# Designing a minibinder for an Arthrobacter GntR-type protein

The target is an HTH gntR-type domain-containing protein from Arthrobacter.

Target sequence: MLIRLTPDNASPLHEQIAGAIRQGILEGSLVDGERLPAAKALGESLGVSLHTVLHAYQDLRGQGLIELRRGRGAVVTAPETASREHATRILDEAARQLAGLGLSTETTLALFRQRLDRGKAS

Starting binder: SRRRFELILDYFPSYYLLYKMADEEEEGEEEFEEAASEFEKEFAAEFKAAGGSDEEAEEFIAEMREYAREQLQ

A model of the two together, with the target as the first chain:
Amino acid sequence: MLIRLTPDNASPLHEQIAGAIRQGILEGSLVDGERLPAAKALGESLGVSLHTVLHAYQDLRGQGLIELRRGRGAVVTAPETASREHATRILDEAARQLAGLGLSTETTLALFRQRLDRGKAS
Amino acid sequence: SRRRFELILDYFPSYYLLYKMADEEEEGEEEFEEAASEFEKEFAAEFKAAGGSDEEAEEFIAEMREYAREQLQ
Repeated sequence: MLIRLTPDNASPLHEQIAGAIRQGILEGSLVDGERLPAAKALGESLGVSLHTVLHAYQDLRGQGLIELRRGRGAVVTAPETASREHATRILDEAARQLAGLGLSTETTLALFRQRLDRGKAS
Repeated sequence: SRRRFELILDYFPSYYLLYKMADEEEEGEEEFEEAASEFEKEFAAEFKAAGGSDEEAEEFIAEMREYAREQLQ
């Protein structure tokens, strides 16, 4: 697993680590059931503290993207590949159509969040 | 003091995760103790930089250790 960190980025290092792993899961380069490195080993490899890696892993766990499995440690939990690809196709088409309406990225994100939140409140 | 409170809220769940991962990965006791020591030193350094005392840091470390060990039994 290859993770690139940007020192002095506005984003904290734990967010960069979690973001890179999340991106790998969403793109399919990290698959359901794949083991993540032990947190100490990853921290040594990346030159960051153990706490920084654990913070990233805790964030991913809270988001449902990894879980602890007996005898395996931290394991990727991802939606079925077909479901991820289908969701991506839906989002690509929606983004294209909304851009065609002249909506800004910021407006589009705000509207989408609103729609998702209304679905949960229902 | 707010910074110290935030450190406690951040480090406590991460310390528990360290114990859980070591148990799930079936790591040896020596390997785990080495990782735990590094984690505790980082907490203590940040806690004291935020104005906490050495004694308070050691008390929180002892609490984290005890809680995590009880959860693994």

All structures here are computer models, and all binding effects are predicted from them, not measured.

## The binder's two helices

Does asparagine in place of Glu42, in binder helix 2, make binding tighter, looser or the same? The starting design, our first baseline, has no reliable docking position, so Glu42 has no known partners.

Looser, by prediction. The variant is just as hard to place, leaving the shorter, uncharged side chain's effect unexplained.

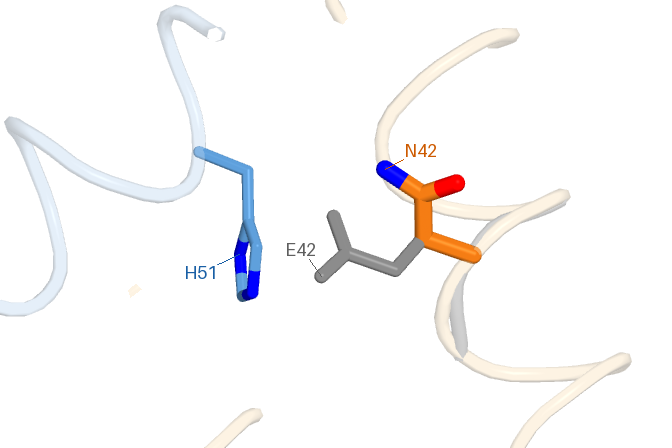
Asparagine (new side chain, orange) in place of Glu42 (old, gray) near His51 (target, blue), with the old binder overlaid on the new pose. These views use one predicted model apiece and draw its polar contacts as dashes; the text goes by what most predictions agree on, which may be fewer bonds.

How does glutamate in place of Leu17, in helix 1, compare with the baseline? The leucine's contacts are likewise unknown.

Its predicted affinity falls short, and docking stays uncertain. Charging a hydrophobic position may remove useful packing surface.

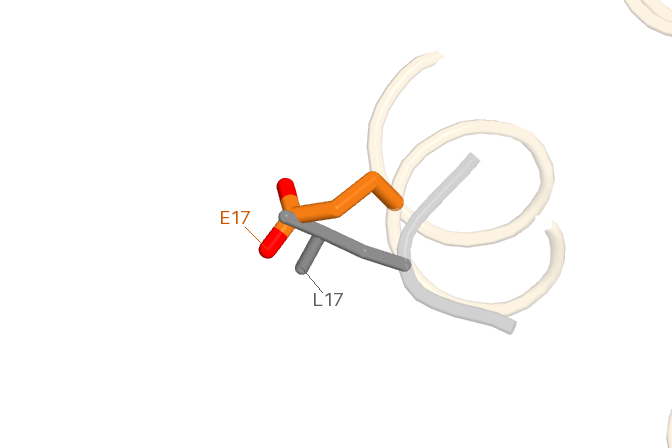
Glutamate in place of Leu17, with the old binder overlaid on the new pose and no target residue near enough to draw.

Does isoleucine in place of Asp10, another helix 1 residue without established partners, leave affinity intact?

No, predicted affinity drops. Isoleucine's side chain cannot hydrogen-bond, but without a dependable pose that explanation is a guess.

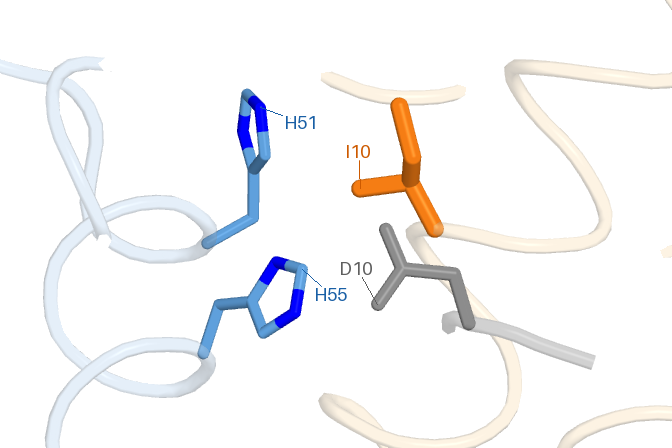
Isoleucine in place of Asp10, beside target His51 and His55.

Do glutamate in place of Lys20 and glutamine in place of Glu38, one in each still-unplaced helix, strengthen or weaken the complex?

They strengthen it in the model, and this variant becomes the baseline. The binder now docks convincingly: Glu20 forms a salt bridge with target Arg61 and touches Leu68, while Gln38 lies against target Lys40 and Leu50. Lysine may have repelled Arg61, though neither mutation is tested alone.

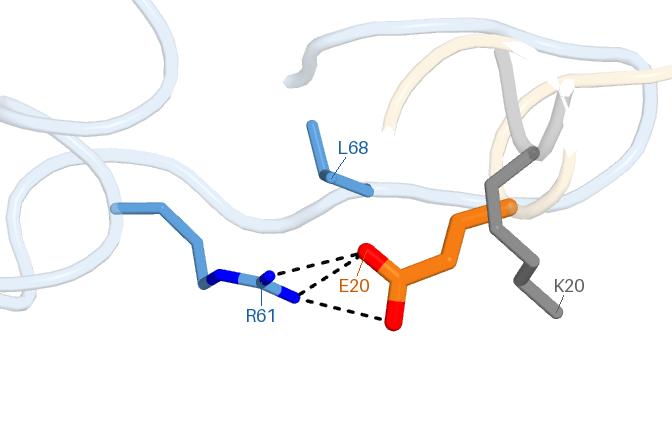
Glutamate in place of Lys20, with target Arg61 and Leu68.

Is phenylalanine in place of Tyr11, with glutamine in place of Glu42, deleterious? Tyr11 rests against target His51. Glu42 touches target Ser49 and Leu50 and hydrogen-bonds to the backbone of Leu50 and His51.

Yes, the prediction is strongly deleterious, and no reliable pose survives. Backbone NH groups at the start of a helix welcome a negative charge, which glutamine lacks, but the lost tyrosine hydroxyl could also matter.

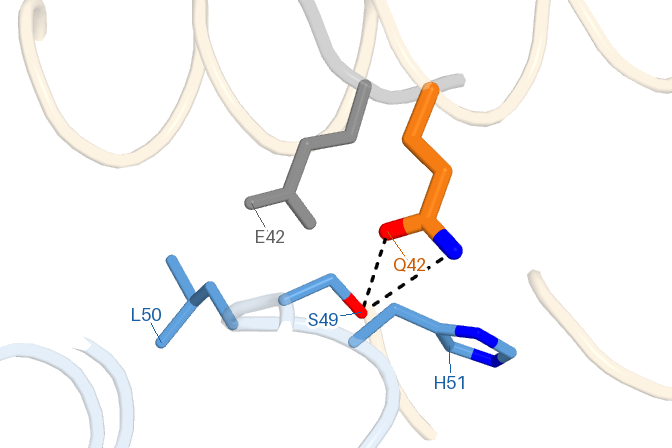
Glutamine in place of Glu42, with target Ser49, Leu50 and His51.

What is the verdict on tyrosine in place of Leu17, with aspartate in place of Glu42? Leu17 nestles among target Leu54, Tyr57, Gln58 and Leu68, while Glu42 holds the target's backbone.

Predicted binding is much looser, and docking becomes uncertain. Tyrosine may crowd the leucine's site, or aspartate may keep the charge but lack the reach.

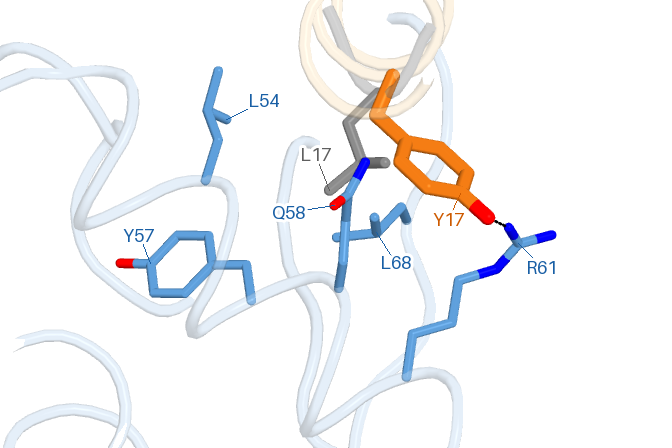
Tyrosine in place of Leu17, among target Leu54, Tyr57, Gln58, Arg61 and Leu68.

## Along the target helix from His51 to Arg61

How does valine in place of Ser14 compare with the baseline? This helix 1 serine only grazes target His51, Leu54 and His55.

It outperforms the baseline in predicted affinity and replaces it. Val14 sits against target Leu54 and Gln58, probably covering nonpolar surface better than serine. The gain comes despite Leu17 losing touch with target Tyr57, and Glu20 with target Leu68.

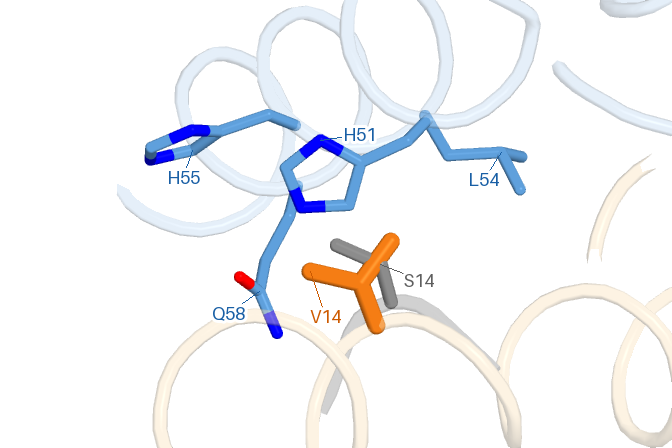
Valine in place of Ser14, with target His51, Leu54, His55 and Gln58.

Does affinity survive glutamate in place of Asp10 and valine in place of Ala22? Asp10 hydrogen-bonds to target His51 through side chain and backbone, while Ala22 skims target Arg70 and Gly71.

No, predicted affinity drops sharply. Glu10 hardly reaches His51, and the backbone bond to Gly71 passes from binder Met21 to Val22. Tyr11 gains a hydrogen bond to His51, and Met21 meets target Ala39 and Tyr57. Either mutation may shift helix 1 into a poorer fit.

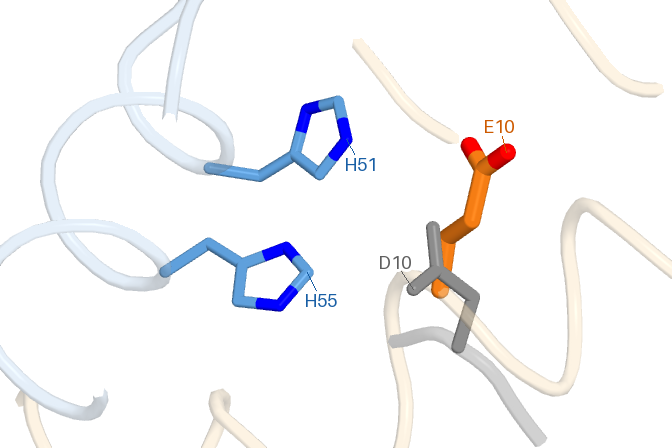
Glutamate in place of Asp10, beside target His51 and His55.

Is the complex stronger or weaker with phenylalanine in place of Tyr16, leucine in place of Met21 and leucine in place of Glu42? Tyr16 hydrogen-bonds to target Arg61. Met21 touches target Leu68, Gly73 and Ala74 and bonds backbone to backbone with Gly71. Glu42 still grips the target's backbone.

It is computed to be far weaker, with no dependable pose. Two hydrogen-bonding groups vanish and a flexible side chain becomes branched, so the blame cannot be divided.

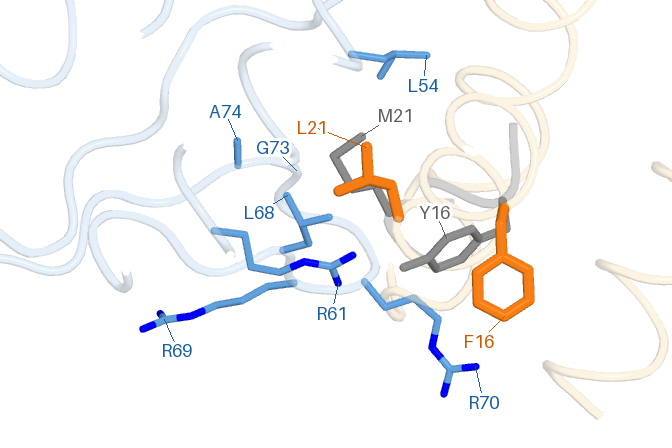
Leucine in place of Met21 and phenylalanine in place of Tyr16, overlaid on the earlier pose near target Arg61, Leu68 and Gly73.

Is methionine in place of Leu17, with aspartate in place of Glu20, harmful? Leu17 contacts target Leu54, Gln58 and Leu68, and Glu20 pairs with target Arg61.

Yes, the predicted harm is large. Met17 keeps leucine's partners and adds target Tyr57, but Asp20 touches Leu68 without forming the salt bridge, and Met21 loses its bond to target Gly71. Aspartate's shorter reach is a plausible, unisolated cause.

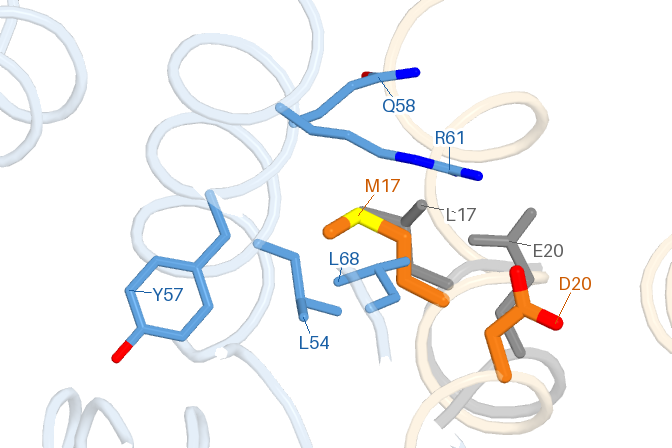
Methionine in place of Leu17 and aspartate in place of Glu20, with target Leu54, Tyr57, Gln58, Arg61 and Leu68.

Is binding tighter, looser or the same with serine in place of Asp10, which hydrogen-bonds to target His51?

Looser, the model says. Ser10 makes the same kinds of hydrogen bond, so the contacts do not explain the loss.

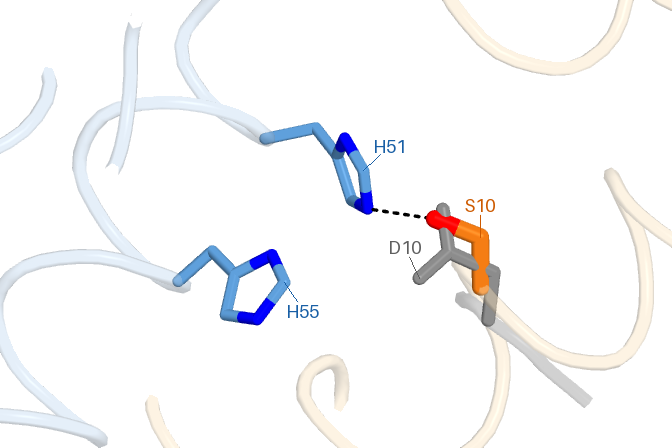
Serine in place of Asp10, beside target His51 and His55.

How does histidine in place of Val14, which lies against target Leu54 and Gln58, measure up?

It closely matches the baseline in predicted affinity, so valine stays. His14 keeps both partners, adds target His51 and His55, and hydrogen-bonds to His51. The cost of burying a polar ring may offset the extra contact.

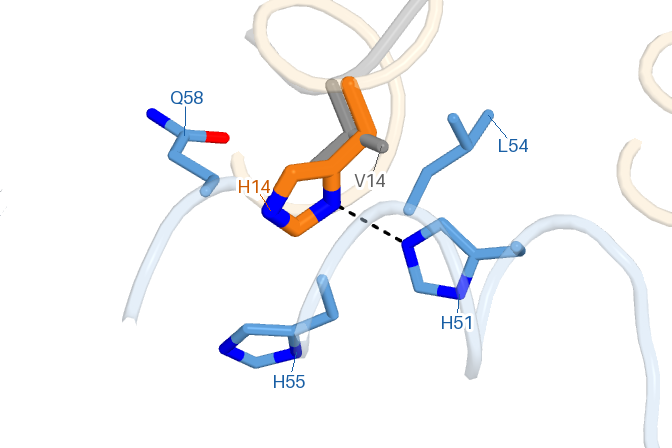
Histidine in place of Val14, with target His51, Leu54, His55 and Gln58.

## The target's Gly71 loop and neighboring surfaces

Do aspartate in place of Met21 and isoleucine in place of Phe39 preserve affinity? Met21 lies along target Leu68, Gly73 and Ala74 and bonds to Gly71's backbone. Phe39, in helix 2, covers target Leu50, His51 and Leu54.

No, predicted affinity falls steeply and the binder cannot be placed reliably. A charge is probably unwelcome in methionine's nonpolar site, although isoleucine may also fit poorly.

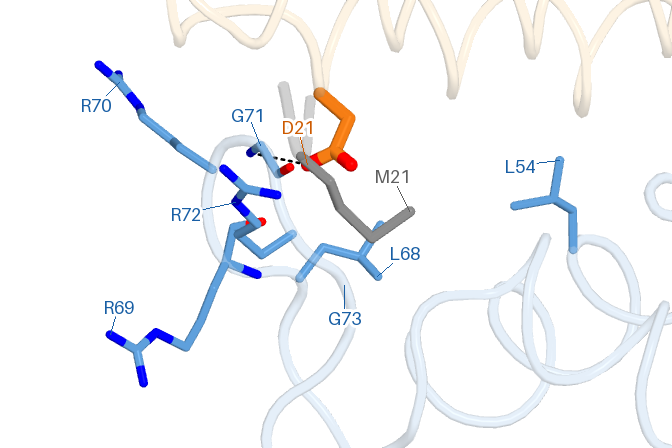
Aspartate in place of Met21, near target Leu54 and the stretch from Leu68 to Gly73.

Does histidine in place of Val14, now with alanine in place of Glu24, strengthen or weaken the complex? Val14 touches target Leu54 and Gln58, and Glu24 forms a salt bridge with target Arg70.

The pair is predicted to strengthen it and enters the baseline. His14 repeats its earlier contacts. Ala24 gives up the salt bridge, but meets target Gly73 and bonds backbone to backbone with Gly71 and Arg72. Binder Leu17 and Met21 reach target Tyr57, while Asp10 and Met21 lose their backbone bonds. Since histidine alone was neutral, alanine probably makes the difference, perhaps by letting the backbones approach.

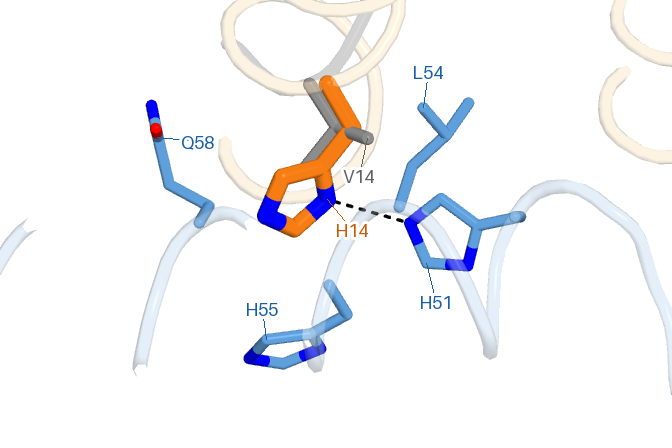
Histidine in place of Val14, among target His51, Leu54, His55 and Gln58.

Is valine in place of Glu20, with proline in place of Glu25, deleterious? Glu20 pairs with target Arg61 and touches Leu68, while Glu25 rests on target Gly73.

Yes, severely by prediction, and docking is no longer trustworthy. Valine cannot form the salt bridge, and proline may distort the end of helix 1.

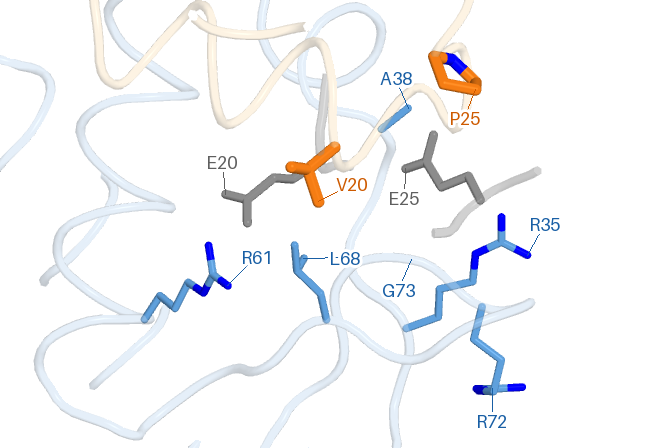
Proline in place of Glu25 and valine in place of Glu20, overlaid on the earlier pose near target Ala38, Arg61, Leu68 and Gly73.

What is the verdict on glutamate in place of Arg3, serine in place of Asp10 and isoleucine in place of Asp23? Arg3 and Asp23 have no lasting target contact, and Asp10 now only brushes target His51 and His55.

Predicted binding is tighter, and all three mutations join the baseline. Ser10 hydrogen-bonds to His51 and binder Glu25 gains contact with target Ala38, while Glu3 and Ile23 stay off the interface. Serine alone hurt earlier, so either its new surroundings suit it or the other mutations help indirectly.

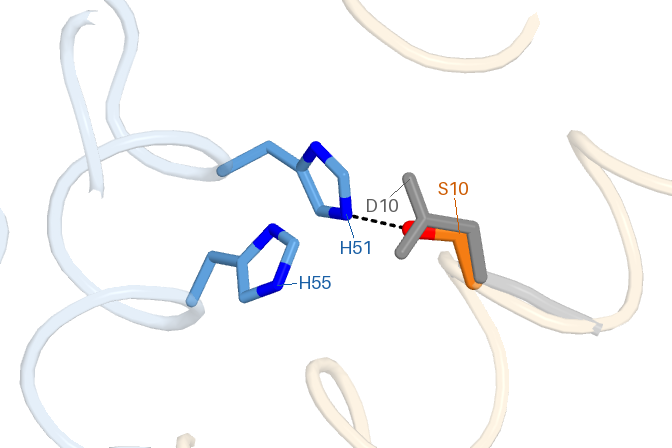
Serine in place of Asp10, near target His51 and His55.

How do proline in place of Ala24 and aspartate in place of Glu25 compare with the baseline? Ala24 bonds to the backbone of target Gly71, Arg72 and Gly73, and Glu25 touches target Ala38.

They fall far short in predicted affinity. Pro24 scarcely meets Gly71, Asp25 has no steady partner, and binder Leu17 and Met21 leave target Tyr57. Proline has no backbone NH and restricts the chain's shape, which likely disrupts the pairing, though aspartate may contribute.

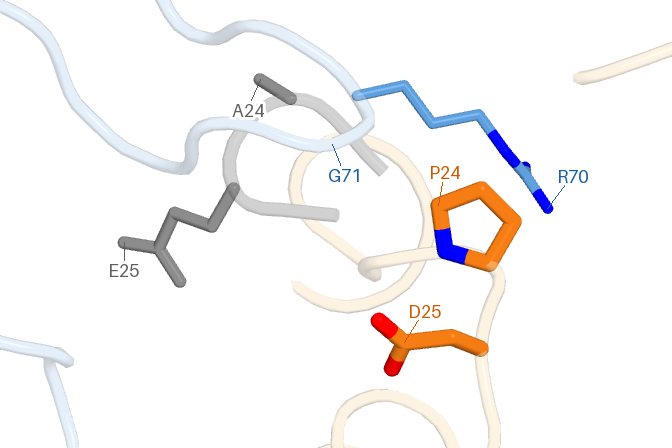
Proline in place of Ala24 and aspartate in place of Glu25, near target Arg70 and Gly71, with the old binder overlaid on the new pose.

Is affinity intact with alanine in place of His14, glycine in place of Glu26 and leucine in place of Phe39? His14 spans target His51, Leu54, His55 and Gln58. Glu26, in the binder's loop, touches target Gly71, and Phe39 covers target Leu50, His51 and Leu54.

Yes, predicted affinity is about the same, and the baseline stays. Ala14 retains only Leu54 and Gly26 loses contact, but Leu39 keeps phenylalanine's partners and Ser10 adds a backbone bond to His51. These positions seem tolerant, unless gains and losses cancel.

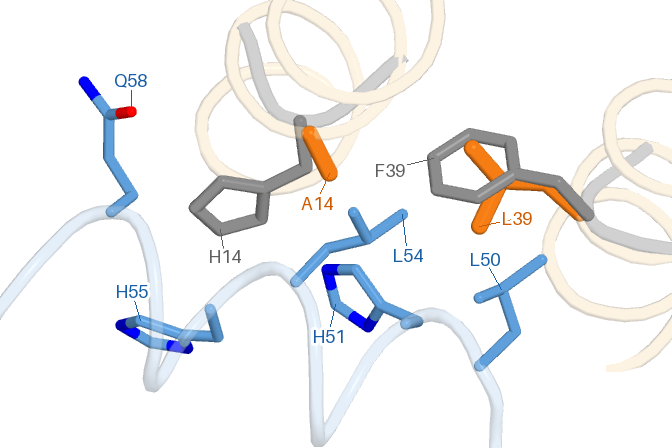
Alanine in place of His14 and leucine in place of Phe39, with target Leu50, His51, Leu54, His55 and Gln58.

## What the target wants from a binder

The best design carries Glu3, Ser10, His14, Glu20, Ile23, Ala24 and Gln38. It docks confidently and is predicted to bind far better than the starting design.

Final binder: SRERFELILSYFPHYYLLYEMAIAEEEGEEEFEEAASQFEKEFAAEFKAAGGSDEEAEEFIAEMREYAREQLQ

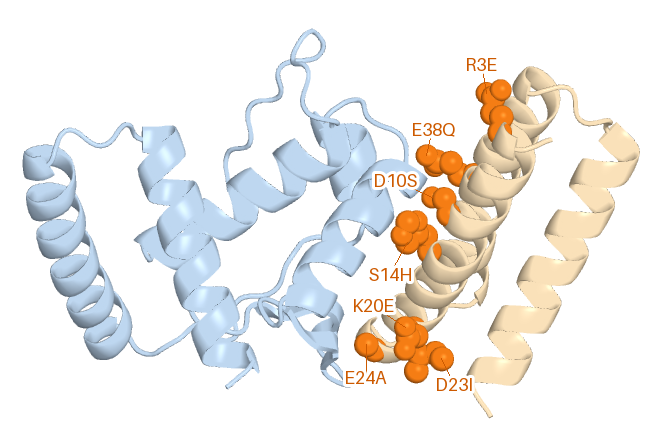
The final complex, with the target pale blue, the binder pale orange and side chains that differ from the start as orange spheres.

The predictions favor a hydrophobic center, with binder Leu17, Leu18, Met21 and Phe39 covering target Leu50, Leu54, Tyr57 and Leu68. Leucine appears acceptable at 39. At 14, valine or histidine serves, and alanine passes in one combination.

Around that center, they favor glutamate at binder position 20 for target Arg61 and at 42 for the backbone of target Leu50 and His51. Binder Tyr11 also leans on His51, and position 10 suits a short hydrogen-bonding side chain, aspartate or serine depending on context. A small residue at 24 appears to let the binder pair with the target's Gly71 loop.

The predictions argue against charge at 17 or 21, shortening or neutralizing the glutamates at 20 and 42, and proline at 24 or 25. Most of these warnings come from combined mutations, so they are less certain for any single position.